# Design review: a minibinder against a MarR family regulator

The target was a MarR family transcriptional regulator from Nocardioides.

Target sequence: MARQGWNEIGRLFVQELLAQTSTGEATALTVADSIDMDEAESANLMAWLAGERLVCEVENPDASYCDPYTTGPIVATARGRAFAESGMVPDGPAMGWPNAWDQLSKSW

Starting minibinder sequence: SMPMTNVFSLEEAIEVLKELVSDDSVKEILKAMVESPDRGHEAEFEGDDGRRYRLRLLDAEPDGSLTITLRRLPPA

Folding the sequences together gives this model.
Amino acid sequence: MARQGWNEIGRLFVQELLAQTSTGEATALTVADSIDMDEAESANLMAWLAGERLVCEVENPDASYCDPYTTGPIVATARGRAFAESGMVPDGPAMGWPNAWDQLSKSW
Amino acid sequence: SMPMTNVFSLEEAIEVLKELVSDDSVKEILKAMVESPDRGHEAEFEGDDGRRYRLRLLDAEPDGSLTITLRRLPPA
């Protein structure tokens, strides 16, 4: 309920994240700074983005966890890219992966 | 600073890797990434430019879309 307004600012955040990561590294700080968002606001937004699995830490291989206060590099997930494109969070988070290597092996 | 590229499909990953390694190496690198669950589905390799890179699969969706990062590593 209290987070219904995150879509607009979250979309801006993820759009900027995608732009920065197309050519280099990005952190929550570098993205927030680029869209003129203060530290407290960005931490609250990061908590929401992480909970919706729209972002993840580059150095943390467990995509189901992203520390909202991380100072390390982050990227948008495929869910995050879809969110940035449509403005809507994709339907329900997939808990646990599908077996990604089985899927890649079949397409391979 | 090290460039990083984020791609969201197997086709995108292949196109980026072809700019860095021979076509013969692309499949080996992708296979190594997928088949290394103990290391978080990552593969490190040397590009034709002599630089080291890390490819990592961070997430996968049921519709087949992926979250893959390619990062140039700092010199050893």

All structures and effects on binding described here were computed rather than measured.

## 1. R56K

The R56K variant was predicted to bind about as tightly as the starting design, which remained the incumbent. On the binder's third strand, Arg56 had hydrogen-bonded to the backbone of target Val58. Lysine rested against target Pro61 instead, and binder Met4 also lost touch with Val58. The new packing may have offset these losses, or a long, positive side chain may simply have been enough here.

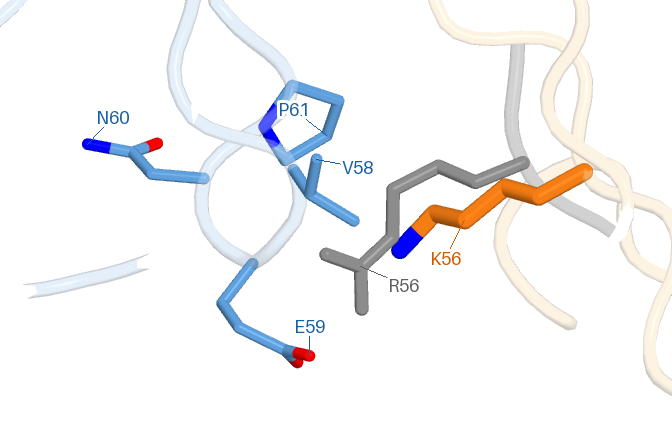
R56K, with the old side chain in gray, the new one in orange, and target Val58, Glu59, Asn60 and Pro61 in blue. Dashes in these pictures mark polar contacts in a single prediction; the description keeps to bonds found in a majority of the models.

## 2. F8L/S65D

The double swap F8L/S65D was computed to be unfavorable and was dropped. Binder Phe8, in the loop before the first helix, had nestled among target Leu18, Thr77, Ala78 and Arg81, while Ser65 on the fourth strand only grazed Ala78. The variant could not be placed reliably on the target. Leucine may have filled the site less well than a flat aromatic ring, but its effect could not be separated from that of the added negative charge.

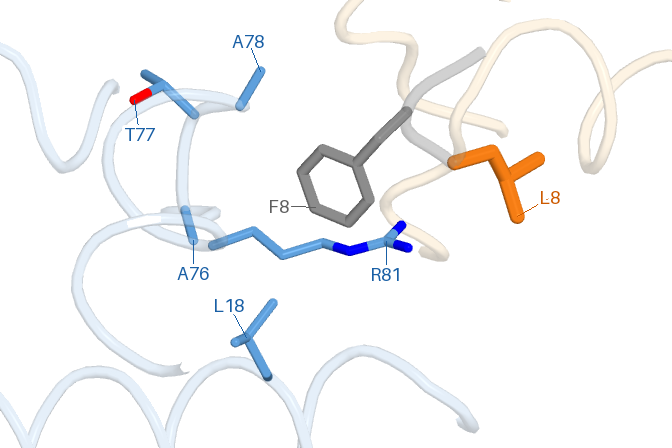
F8L, overlaid on the incumbent's pose, with target Leu18, Ala76, Thr77, Ala78 and Arg81.

## 3. F8D

With F8D alone, the binder was predicted to bind more weakly, so the incumbent stood. The swap removed the ring that had lain against target Leu18, Thr77, Ala78 and Arg81, and no dependable complex emerged. Aspartate could in principle pair with Arg81, but it is short and costly to strip of water. The site appeared to need nonpolar bulk more than a complementary charge.

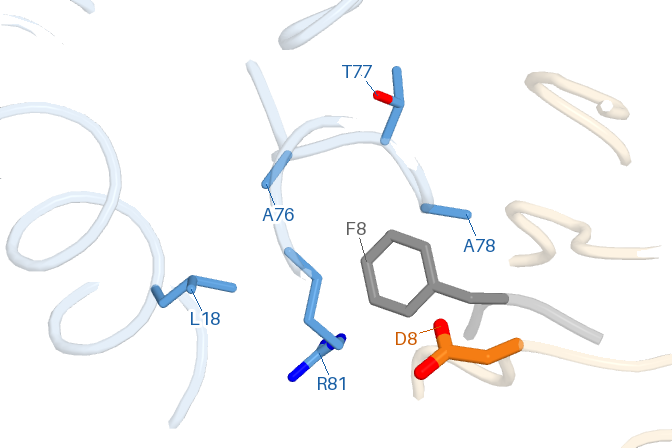
F8D among target Leu18, Ala76, Thr77, Ala78 and Arg81.

## 4. T5V

The predicted effect of T5V was neutral, and the swap was not kept. Thr5, on the binder's first strand, had only brushed target Thr21, and valine made no consistent contact with the target. Both side chains are beta-branched, similar in size and well suited to strands, which probably explained why trading a hydroxyl for a methyl mattered so little.

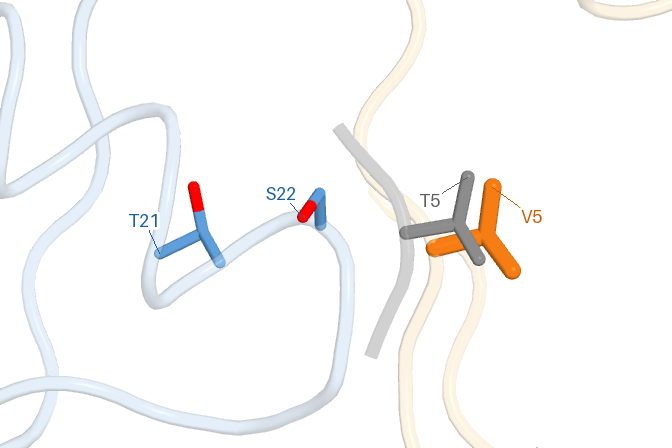
T5V beside target Thr21 and Ser22.

## 5. L66G

L66G had a negative predicted effect and was set aside. Leu66, on the binder's fourth strand, had made a hydrophobic contact with target Leu104, whereas the glycine variant's position on the target was uncertain. Removing the side chain took away that packing surface. Glycine's flexibility may also have loosened a strand whose next residue, Thr67, hydrogen-bonded to the backbone of target Ala78.

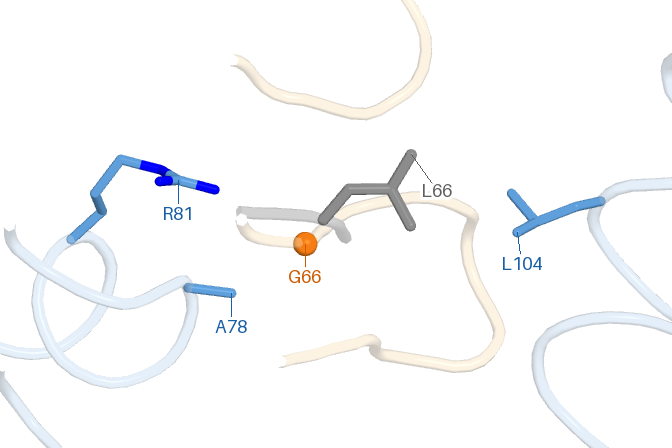
L66G with target Ala78, Arg81 and Leu104.

## 6. M4K/N6F

The M4K/N6F variant was predicted to bind more weakly than the incumbent and went no further. Both swaps fell on the binder's first strand. Met4 had lain across target Thr21, Gly24, Glu25, Val58 and Val75, while Asn6 touched Val75 and hydrogen-bonded to the backbone of target Ala76. No trustworthy arrangement was found for the variant. A charge beside the valines, or a bulky ring unable to make asparagine's hydrogen bond, could each have been responsible.

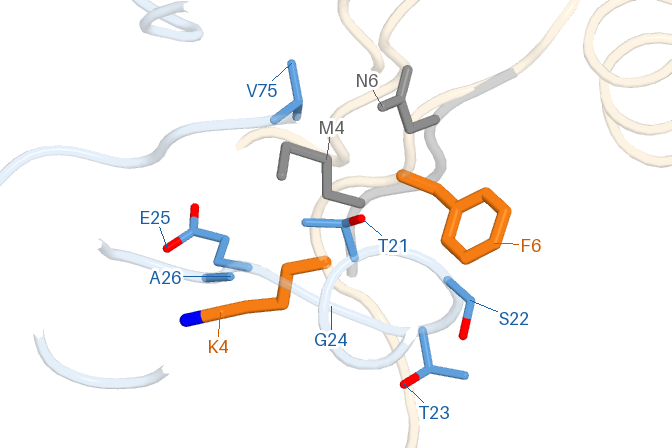
M4K/N6F, overlaid on the incumbent's pose, with target Thr21 through Ala26 and Val75.

## 7. D59K

The charge reversal D59K was computed to be unfavorable, leaving the starting design in place. Asp59, on the binder's third strand, had formed a salt bridge with target Arg53, as had binder Glu61. The lysine variant lacked a well-defined binding mode. The likely cause was that an attraction to Arg53 had become a repulsion.

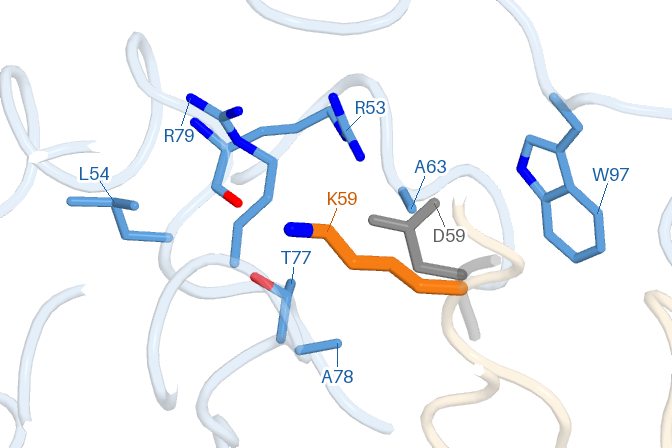
D59K, overlaid on the incumbent's pose, with target residues including Arg53, Arg79 and Trp97.

## 8. L10R

The L10R variant was predicted to bind more tightly and became the incumbent. Leu10, in the binder's first helix, had leaned on target Trp108. Arginine preserved that contact and added a hydrogen bond to the backbone of target Ser107. Its long chain and flat guanidinium group can lie against an aromatic ring while donating hydrogen bonds, a combination that plausibly suited this end of the target chain.

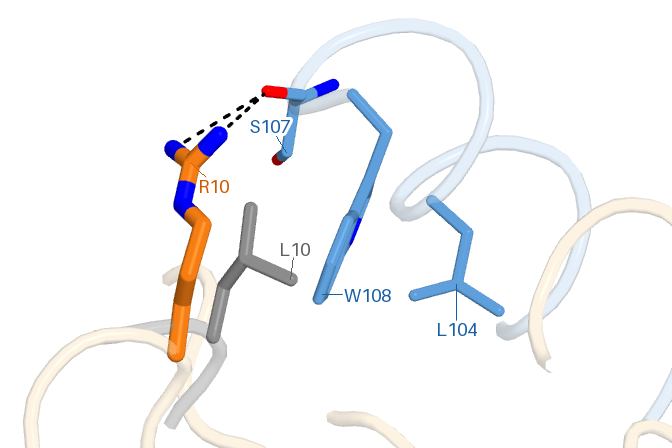
L10R near target Leu104, Ser107 and Trp108.

## 9. R71Y

For R71Y, the predicted effect was strongly negative, and the L10R design stayed the incumbent. Arg71, on the binder's fourth strand, had formed salt bridges with target Glu25 and Glu59, linking separate loops. With tyrosine there, the complex could not be modelled with confidence. A neutral ring was presumably a poor substitute for a positive charge between these carboxylates.

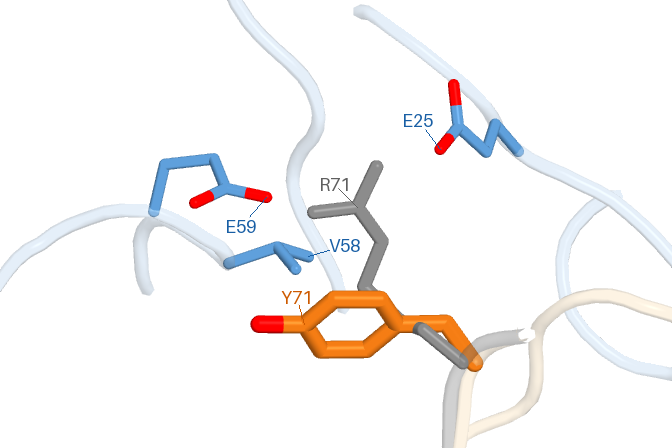
R71Y, overlaid on the incumbent's pose, with target Glu25, Val58 and Glu59.

## 10. R10Y

R10Y was computed to be unfavorable, so the binder kept Arg10. Tyrosine gave up the hydrogen bond to the backbone of target Ser107, but it touched target Leu104 and Trp108 and hydrogen-bonded to the latter. Binder Lys27 also came against Trp108. These plausible contacts did not explain the decline. Since arginine outperformed both leucine and tyrosine, its charge or its reach toward the backbone may have been what counted.

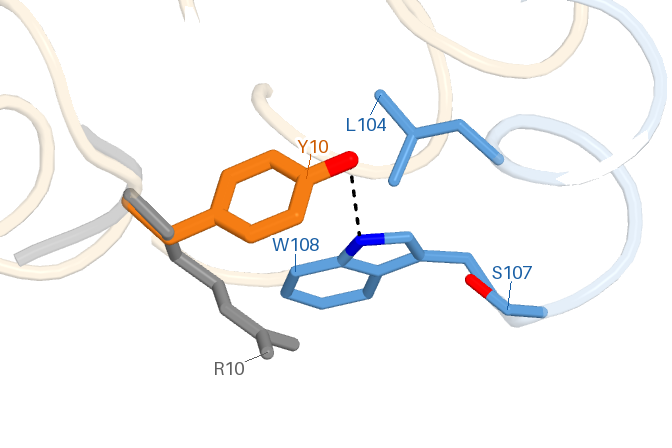
R10Y near target Leu104, Ser107 and Trp108.

## 11. M2F/P3T

Together, M2F/P3T had a positive predicted effect, and both swaps joined L10R in the incumbent. In the binder's N-terminal loop, Met2 had only skimmed target Thr23, and Pro3 had made glancing contact with target Thr23 and Gly24. Now Phe2 settled against Thr23, and Thr3 formed a main-chain hydrogen bond with it. Elsewhere, binder Leu58 gained contact with target Ala63, while binder Asn6 lost its hydrogen bond to target Ala76.

Replacing proline frees the backbone and restores an amide hydrogen, which may have helped this segment pair with the target loop. Neither swap was tested alone, however, so the gain belonged to the pair.

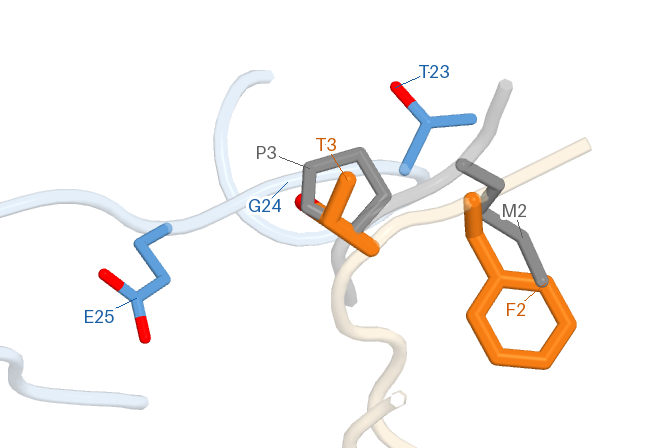
M2F/P3T alongside target Thr23, Gly24 and Glu25.

## 12. F8P

The F8P variant was predicted to bind far more weakly and was discarded. In the incumbent, binder Phe8 contacted target Leu18, Ala76, Thr77, Ala78 and Arg81. With proline, no reliable placement was obtained. Its small ring probably could not span that surface, and its restricted backbone may also have distorted the binder's loop.

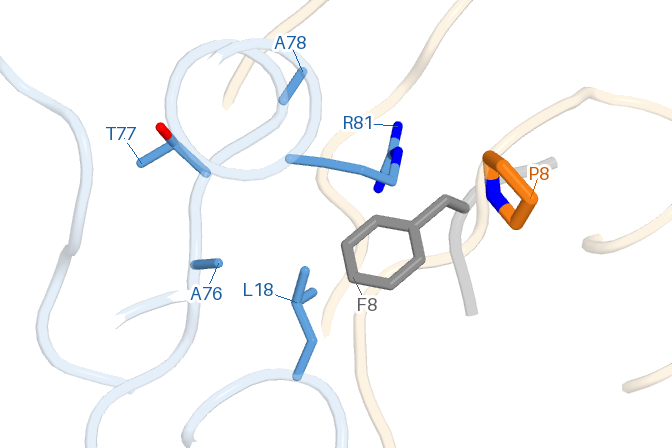
F8P among target Leu18, Ala76, Thr77, Ala78 and Arg81.

## 13. F8R

F8R was computed to be highly unfavorable, and the binder retained Phe8. Arginine offered ample length for the site between target Leu18 and Arg81, yet it yielded no convincing complex. It would have brought a positive charge onto partly nonpolar surface beside the target's own arginine. Taken with the aspartate and proline variants, this suggested a need for a large, uncharged, perhaps specifically aromatic side chain.

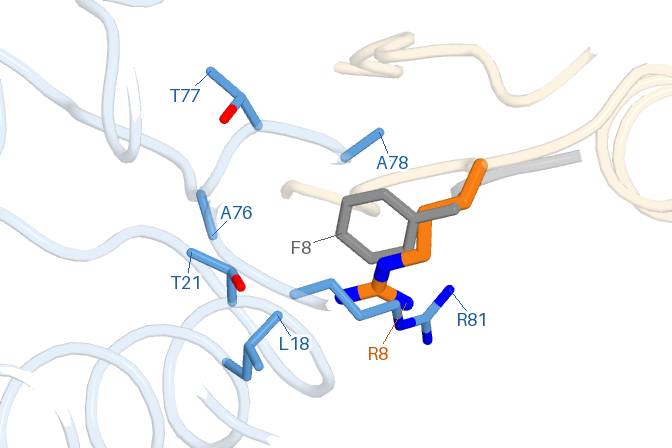
F8R with target Leu18, Thr21, Ala76, Thr77, Ala78 and Arg81.

## 14. R71E

With R71E, the binder was predicted to bind much more weakly, and the incumbent was unchanged. The swap put a carboxylate where binder Arg71 had bridged target Glu25 and Glu59, and the variant's bound position was left unresolved. Repulsion was likely, but neutral tyrosine had also fared very badly, so the loss of arginine's salt bridges was the simplest explanation for both.

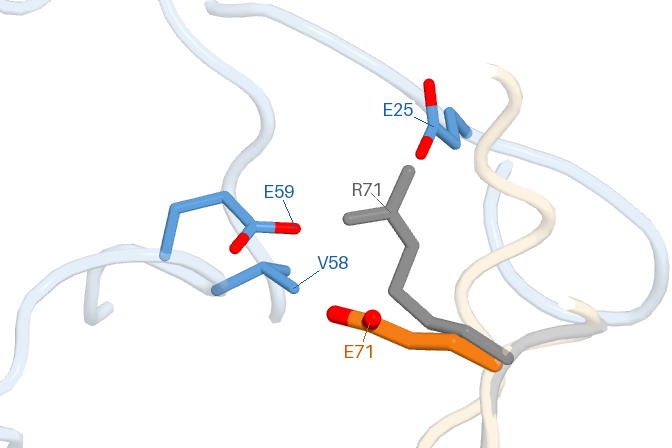
R71E, overlaid on the incumbent's pose, with target Glu25, Val58 and Glu59.

## 15. M4E

M4E had a large negative predicted effect and was not adopted. Binder Met4 had fitted against target Thr21, Gly24, Glu25, Val58 and Val75, with its backbone hydrogen-bonded to that of Gly24. The variant's contacts could not be established. Glutamate resembles methionine in length, so chemistry was the more probable problem: its charge would have faced the nonpolar valines and the like-charged Glu25.

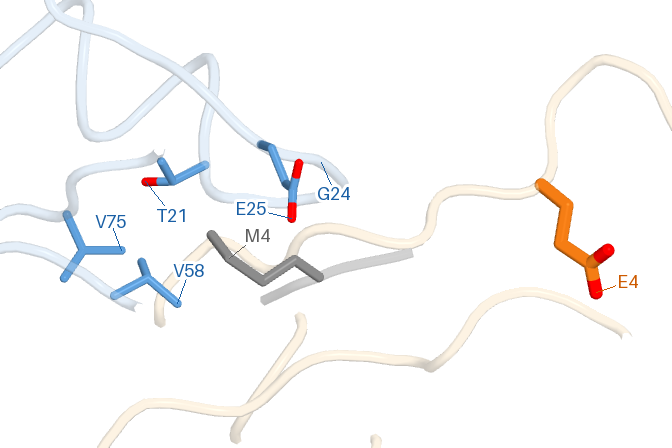
M4E, overlaid on the incumbent's pose, with target Thr21, Gly24, Glu25, Val58 and Val75.

## 16. L30E

L30E was computed to be favorable and was carried into the incumbent. Leu30, in the binder's second helix, had rested against target Trp108, and glutamate did the same without gaining a salt bridge to the target. Around it, binder Met33 and Ile68 came into contact with Trp108. Meanwhile binder Val34, Leu57 and Leu58 parted from target Trp101, Trp97 and Ala63, respectively. Glutamate's own contact did not explain the gain, which may have come from the repacking around Trp108.

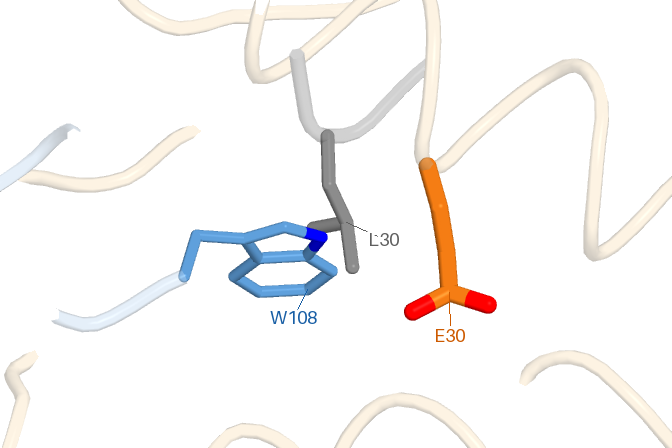
L30E beside target Trp108.

## The resulting design and what the target wants

The best design carried M2F/P3T/L10R/L30E. It was predicted to bind far more tightly than the starting design, with a confidently modelled interface.

Final sequence: SFTMTNVFSREEAIEVLKELVSDDSVKEIEKAMVESPDRGHEAEFEGDDGRRYRLRLLDAEPDGSLTITLRRLPPA

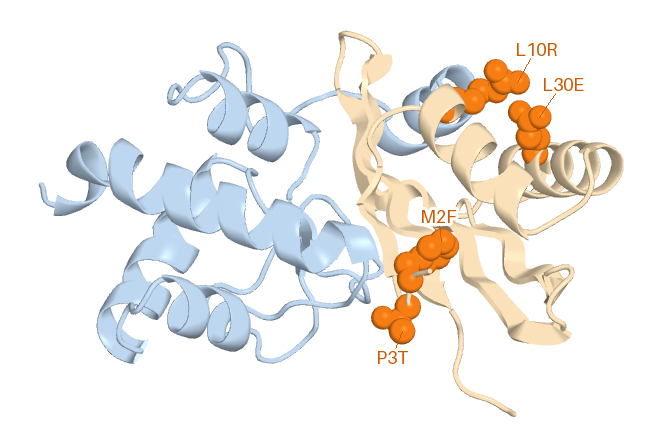
The whole final complex, with the target in pale blue, the binder in pale orange and the side chains changed from the start as orange spheres.

The predictions favored keeping large nonpolar side chains at binder positions 4 and 8: methionine against target Val58, Val75 and the Gly24 loop, and phenylalanine between target Leu18 and Arg81. They also favored matching the target's charges, with binder Arg71 facing Glu25 and Glu59 and binder Asp59 facing Arg53. Leucine was preferred to glycine at binder position 66, although its target partner had shifted from Leu104 to Ser107 by the end.

The predicted gains came around target Thr23 and Trp108. At Thr23, the favored binder pair was an aromatic Phe2 with a Thr3 capable of backbone pairing. At Trp108, long, charged Arg10 and Glu30 were preferred to leucines, and in the final model binder Ala13, Met33, Val34, Leu55, Leu57 and Ile68 also surrounded the ring. Arg10's hydrogen bond to target Ser107 was no longer evident there, so it may not have been essential.

On these predictions, the swaps to avoid were a charge or proline at binder position 8, glutamate at 4, glycine at 66, tyrosine in place of Arg10, and those that broke the salt bridges at 59 or 71. Overall, the models favored a binder that preserved its nonpolar anchors and charge pairs, ran its backbone alongside target Thr23 and Gly24, and closed around target Trp108.